Student: The target is a MOSC domain-containing protein from Acidimicrobiia bacterium: MAHVTGIHISEDTWPGRPHSVEEVEAIAGQGLVGDRKFGARRQISIVSTEELDEAAAKLGDAIPMGSTRRQITISEGRFTREPGSAIRLGDVVVEVAGDCSPCDEMEESVGPGARAALVQLGGVVGAIVEGGVIRVGDPVEFE

The starting antibody Fv, numbered sequentially along each chain, is: VH: EVQLVESGGGLVKPGGSLKLSCTASGFTFSKSWMSWVRQTPEKRLEWVAFILWDDDNPYYPDTVKGRFTISRDNAENTLYLQMSSLKSEDTAIYYCARSTPSSLDYWGLGTTLTVSS VL: DIQMTQSPSSLSASLGGRVTITCKASQDIRDVLAWYQHKPGKGPRLLIHYVYYLLPGIPSRFSGSGSGRDYSFSISNLEPEDVATYYCLQILEDDSFGAGTKLELK

Predicted starting complex, target first:
Amino acid sequence: MAHVTGIHISEDTWPGRPHSVEEVEAIAGQGLVGDRKFGARRQISIVSTEELDEAAAKLGDAIPMGSTRRQITISEGRFTREPGSAIRLGDVVVEVAGDCSPCDEMEESVGPGARAALVQLGGVVGAIVEGGVIRVGDPVEFE
Amino acid sequence: EVQLVESGGGLVKPGGSLKLSCTASGFTFSKSWMSWVRQTPEKRLEWVAFILWDDDNPYYPDTVKGRFTISRDNAENTLYLQMSSLKSEDTAIYYCARSTPSSLDYWGLGTTLTVSS
Amino acid sequence: DIQMTQSPSSLSASLGGRVTITCKASQDIRDVLAWYQHKPGKGPRLLIHYVYYLLPGIPSRFSGSGSGRDYSFSISNLEPEDVATYYCLQILEDDSFGAGTKLELK
């Protein structure tokens, strides 16, 4: 059963570094309180350890939690990347916008080769449609 | 069915002001993000404003920032665009559109603004 | 600001044929790209979002592809209803459109 394993928040865009928190408030239609994406259209990114393990195997090196700059890490699961699908994080519901495409800034953070290794394995981005508090340990459902 | 109906366009002199309205139906307006997009006489499409669920988070390109104000009345299912200090370059058909995290999925038919001496 | 360079500016093609329109972004737009059809007197109609995904009711003869900075949109088996102007849109940041491609039938 999938659950939240990490939450990483950054007040600043690149080169600002995310920091780990145990919980974060999610405001429907707006985003994660205290995060740089608050008020954006794509407010929340979610990555799974299952997909990251595959990416790490392709990379030939570890991918530390938080190094991909995705805000929510979940223990397992593979994402449907079609816009409009939903993911529940405890009481919070996220509408998926699509793939969280790897970029040059993410590769700079993780290391050489990471952009190619994370193609279709770097999680999804979305918007919060039902708010609440997301906590490490919360159950995750793909709806 | 989703419907978006713009109104309030007209002819205005340079330096003038005009307020556009867009009435919405067929969806939950108060839980939808909204945009204004214009089509110039050269047939170019240009984003001019974006707003989240309330008035606290408007966004604009530099070309209109400080001159245009997007707002909404969720009780009346109505989106607004207050335009001031109008220039001839603002001549366009103005569309309201519903925004999703990945697209502008429904648009109105537009209302025309002409800025001319 | 992200510039979208759309080409060609116009196309003329036969019924039943195939056309391809391209958009090149000035920077990586991470697949946050949509394609629109616009006919005079109407609002633009969303056909495809996130590069590949057709909206409900859009025929499968419309398709999209691409990644990074380079994206393509194709219409196969052209029909008279396809006469329109087509635009790409990126909404990664500060939404911007391609200049449009006017499609006409021979």

Tutor: All structures and binding outcomes here are computer predictions, not measurements.

Student: Light-chain D95, in CDR-L3, forms a salt bridge with target R41. Is predicted binding tighter or looser after D to Y at position 95?

Tutor: Much looser. The model cannot place this variant reliably, so its contacts are unknown. Losing the negative charge opposite R41 is the likely cause.

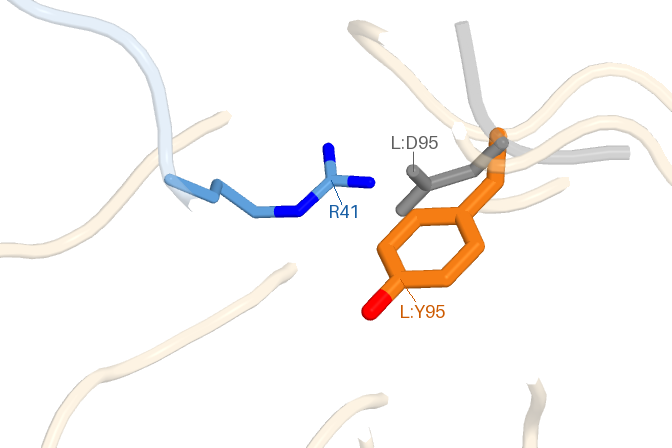
Light-chain D to Y at position 95 beside target R41, with the old side chain gray, the new one orange and the target blue. These views use one predicted model apiece and draw its polar contacts as dashes; the description keeps to bonds found in a majority of the models.

Student: Light-chain L33, in CDR-L1, has no consistent target contact. Is the predicted effect of L to V at position 33 positive, negative, or null?

Tutor: Essentially null. Valine makes no lasting contact either, though heavy-chain P101 loses its packing against target A127. The baseline, our best design so far, stays unchanged.

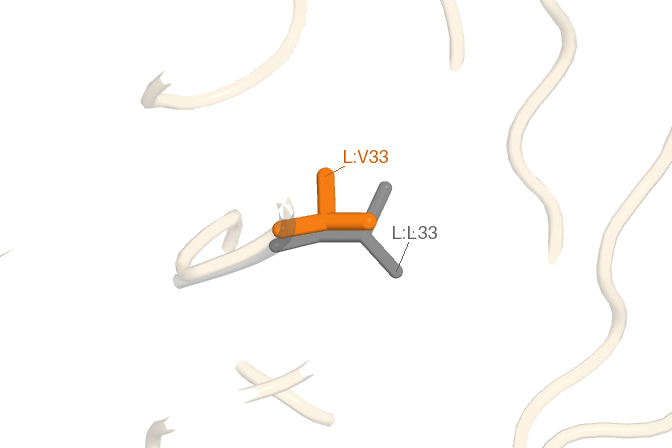
Light-chain L to V at position 33, with no target residue close enough to draw.

Student: Light-chain D94, in CDR-L3, also lacks a stable contact. How does modelled binding shift, if at all, with D to G at position 94?

Tutor: It shifts upward, and this becomes the baseline. Glycine gains no contact, so the interface offers no direct explanation. Extra flexibility might help neighboring D95 settle against target R41.

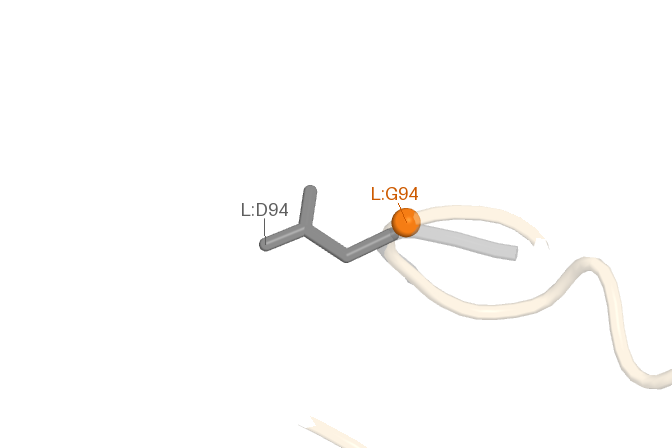
Light-chain D to G at position 94, with no target residue within drawing range.

Student: Light-chain D28, in CDR-L1, pairs with R115 on a target helix. Would D to L at position 28 be an upgrade?

Tutor: No, a large predicted downgrade, with no trustworthy bound arrangement. Leucine cannot form that salt bridge, which suggests the charge pair is an anchor.

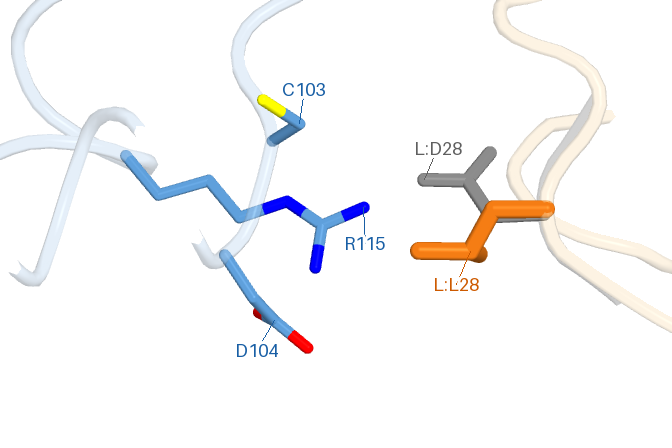
Light-chain D to L at position 28, overlaid on the earlier pose, with target C103, D104 and R115.

Student: Heavy-chain L52, in CDR-H2, only grazes target G29, Q30 and G39. Should I worry about L to F at position 52?

Tutor: No, the model suggests it leaves binding about the same. The ring rests against target G39 and R41 without apparent benefit, so leucine stays.

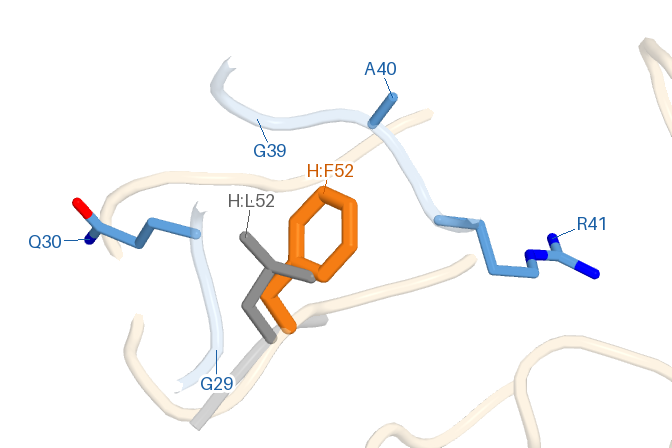
Heavy-chain L to F at position 52, with target G29, Q30, G39, A40 and R41.

Student: Back to light-chain D95 and its salt bridge with target R41. Should D to W at position 95 go into affinity maturation?

Tutor: No, predicted binding suffers badly, and again no reliable placement emerges. Aromatic rings can stack against arginine, but neither one tried here seems able to stand in for the small acid.

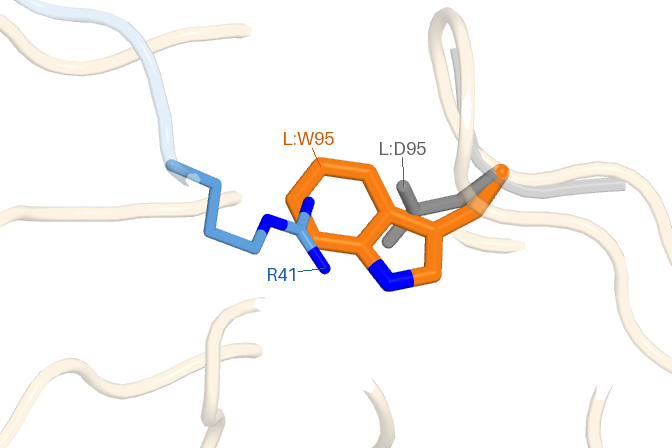
Light-chain D to W at position 95, overlaid on the earlier pose, with target R41.

Student: Heavy-chain W53, in CDR-H2, lies against target A28 and G29. Tighter or looser after W to L at position 53?

Tutor: Tighter, by prediction, so it joins G94 in the baseline. Leucine packs against G29 alone. Elsewhere, light-chain R30 gains a hydrogen bond to target S101, while heavy-chain S102 leaves target P83. Perhaps a smaller side chain sits more comfortably against this loop.

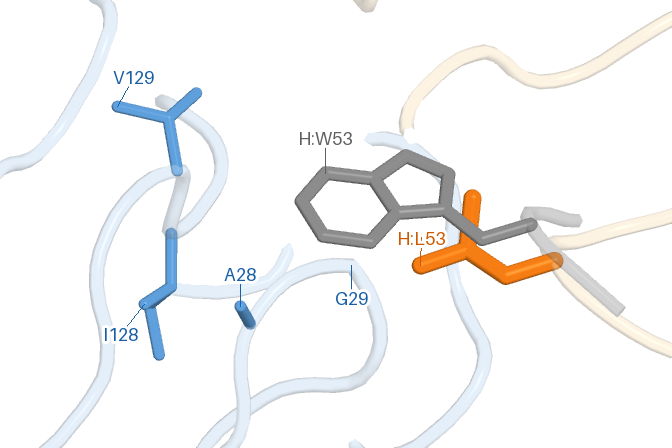
Heavy-chain W to L at position 53, with target A28, G29, I128 and V129.

Student: Heavy-chain W33, in CDR-H1, contacts target G29, R41, Q43 and A127, and hydrogen-bonds to G29's backbone. Is the effect of W to F at position 33 positive, negative, or null?

Tutor: Positive in the model, and it is carried forward. Phenylalanine gives up Q43 and the hydrogen bond but still packs against G29, R41 and A127. Light-chain Y53 also gains a hydrogen bond to target T80's backbone. The smaller ring may let the whole antibody seat better.

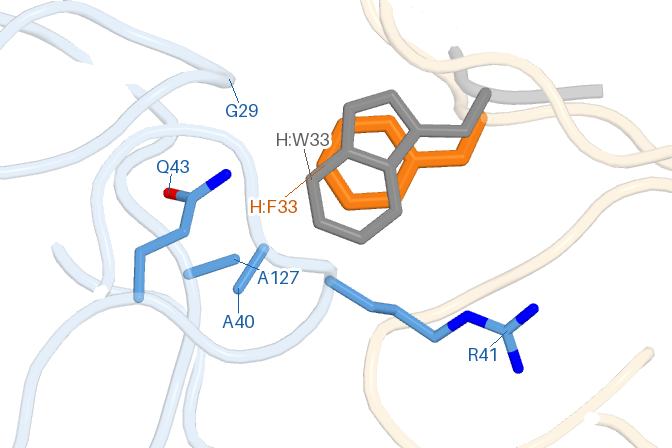
Heavy-chain W to F at position 33, with target G29, A40, R41, Q43 and A127.

Student: With heavy-chain F33 now against target G29, R41 and A127, how does binding shift with F to L at position 33?

Tutor: The prediction shifts downward, so F33 stays. Leucine merely brushes R41, and the bond to target T80 disappears. This site seems to need a ring, with one fitting better than two.

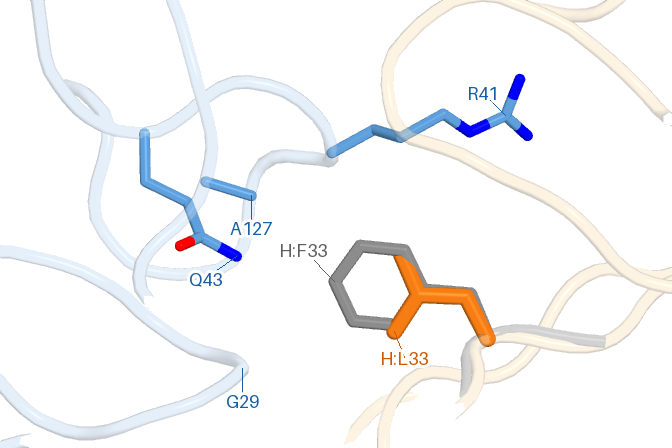
Heavy-chain F to L at position 33, with target G29, R41, Q43 and A127.

Student: Light-chain Y50, in CDR-L2, covers target P83, A97, G98 and D99, and hydrogen-bonds to D99's backbone. Suppose someone swaps in Y to R at position 50. An upgrade?

Tutor: No, a severe computed downgrade. Arginine bonds to the backbones of A97 and D99 and still touches P83 and G98, but it brings positive charge close to target R42. Repulsion and the lost ring probably outweigh the extra bond.

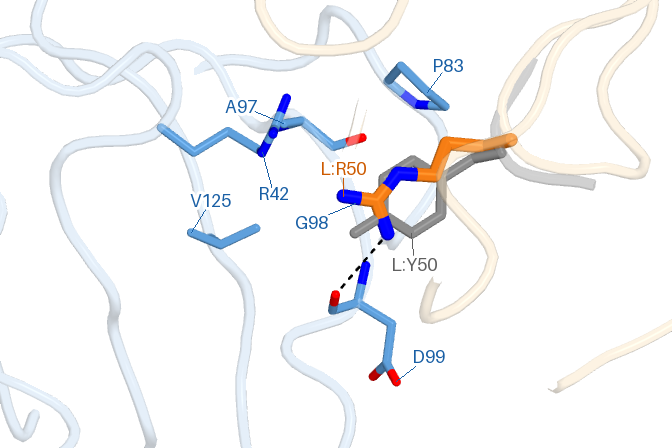
Light-chain Y to R at position 50, with target R42, P83, A97, G98, D99 and V125.

Student: Light-chain Y53, in CDR-L2, has that backbone bond to target T80 and packs against E82 and P83. Could Y to D at position 53 wreck binding?

Tutor: Yes, binding is predicted to worsen sharply. Aspartate holds no consistent contact, and contacts rearrange elsewhere. It is probably too short, and its charge may be unwelcome near E82.

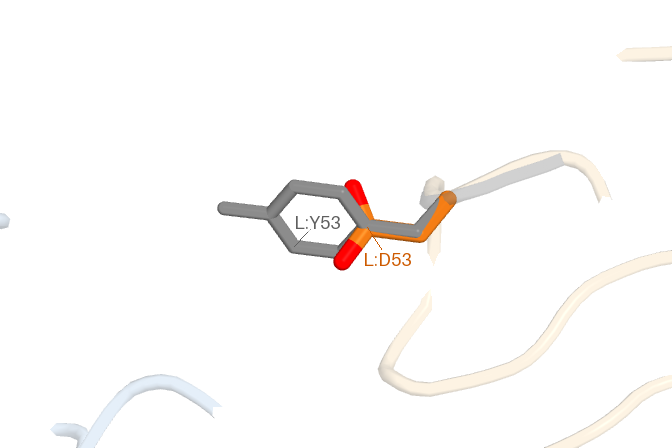
Light-chain Y to D at position 53, with the old binder overlaid on the new pose and no target residue near enough to draw.

Student: Starting again from light-chain Y53 against target T80, E82 and P83, should Y to M at position 53 go into maturation?

Tutor: No, it greatly undermines modelled binding. Methionine keeps the packing against E82 and P83 but lacks the T80 bond. Both replacements suggest that tyrosine's ring, its hydroxyl, or both matter here.

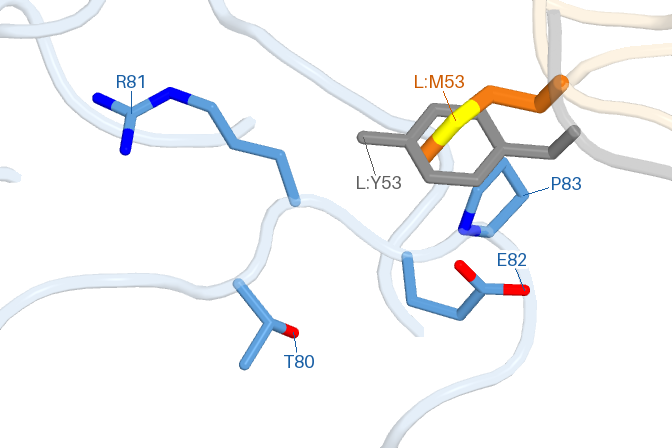
Light-chain Y to M at position 53, with target T80, R81, E82 and P83.

Student: In the current baseline, heavy-chain L52 rests on target G39. Tighter or looser after L to I at position 52?

Tutor: Looser, the model says. Isoleucine contacts target Q30 instead, and the T80 bond is lost. Branching next to the backbone may fit poorly, since leucine and phenylalanine both branch farther out and both reach G39.

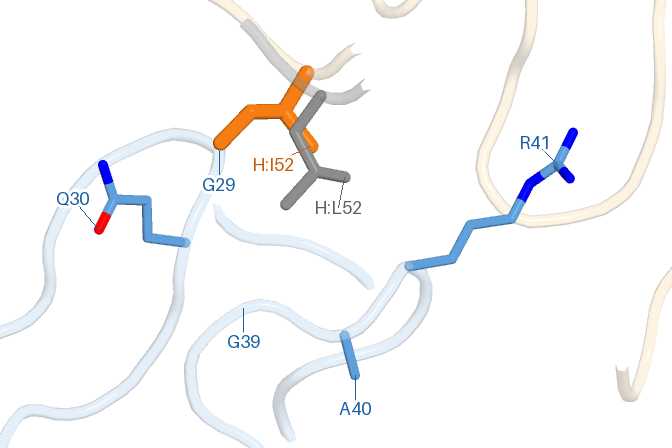
Heavy-chain L to I at position 52, with target G29, Q30, G39, A40 and R41.

Student: Heavy-chain S102, in CDR-H3, touches target A97. Is the effect of S to H at position 102 positive, negative, or null?

Tutor: Strongly negative in the prediction. Histidine adds packing against target P83 and a hydrogen bond to A97's backbone, yet the T80 bond goes. The local gains don't explain the result; the added bulk may nudge the light chain out of place.

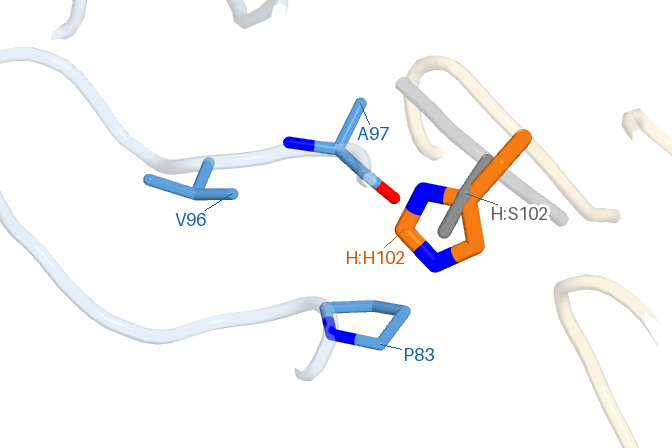
Heavy-chain S to H at position 102, with target P83, V96 and A97.

Student: Heavy-chain N57, in CDR-H2, hydrogen-bonds to target Q30. How does binding shift with N to D at position 57?

Tutor: Predicted binding hardly moves, so N57 stays. Aspartate keeps the bond, probably because either similarly shaped side chain can accept one from glutamine.

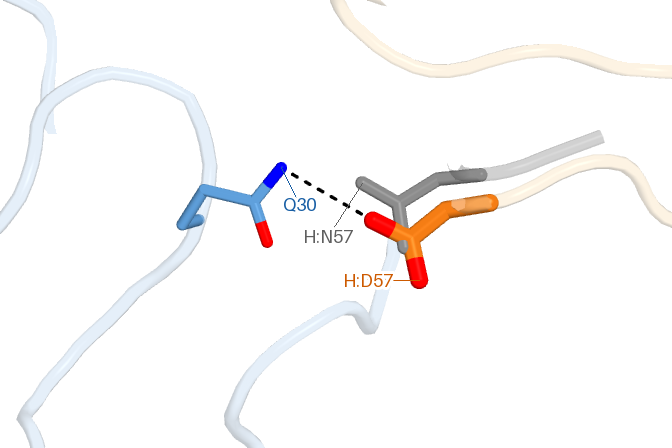
Heavy-chain N to D at position 57, with target Q30.

Student: Heavy-chain F50, in CDR-H2, packs against target R41. Would F to I at position 50 be an upgrade?

Tutor: No, a predicted downgrade. Isoleucine scarcely reaches R41, and the contacts with target T80 and between heavy-chain F33 and target A127 are lost. A flat ring likely supports the arginine better.

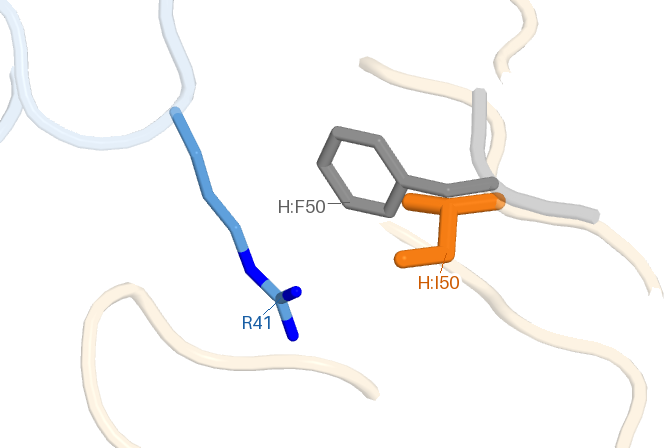
Heavy-chain F to I at position 50, with target R41.

Student: Which design comes out best overall?

Tutor: The one combining light-chain D to G at position 94 with heavy-chain W to L at position 53 and W to F at position 33. It is predicted to bind far better than the start, with a confidently modelled interface: VH: EVQLVESGGGLVKPGGSLKLSCTASGFTFSKSFMSWVRQTPEKRLEWVAFILLDDDNPYYPDTVKGRFTISRDNAENTLYLQMSSLKSEDTAIYYCARSTPSSLDYWGLGTTLTVSS VL: DIQMTQSPSSLSASLGGRVTITCKASQDIRDVLAWYQHKPGKGPRLLIHYVYYLLPGIPSRFSGSGSGRDYSFSISNLEPEDVATYYCLQILEGDSFGAGTKLELK

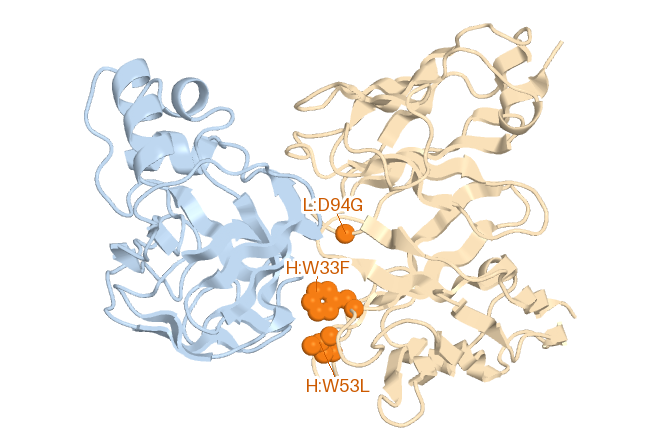
The final complex, with the target pale blue, the binder pale orange and side chains that differ from the start as orange spheres.

Student: What does this target want from a binder?

Tutor: The predictions favor acids at light-chain 28 and 95, facing target R115 and R41, and phenylalanines at heavy-chain 33 and 50 against R41. They favor tyrosines at light-chain 50 and 53, covering the target's A97 to D99 strand and T80 to P83 loop. Heavy-chain P101 and light-chain I91 and L92 hold target R42 through backbone hydrogen bonds, though no trial tests them.

Smaller residues are preferred at heavy-chain 53 (leucine), heavy-chain 102 (serine) and light-chain 94 (glycine). The model disfavors removing either anchoring acid, trading those four rings for non-aromatic side chains, placing positive charge near target R42, and isoleucine at heavy-chain 52. Extra local contacts alone do not ensure better predicted binding.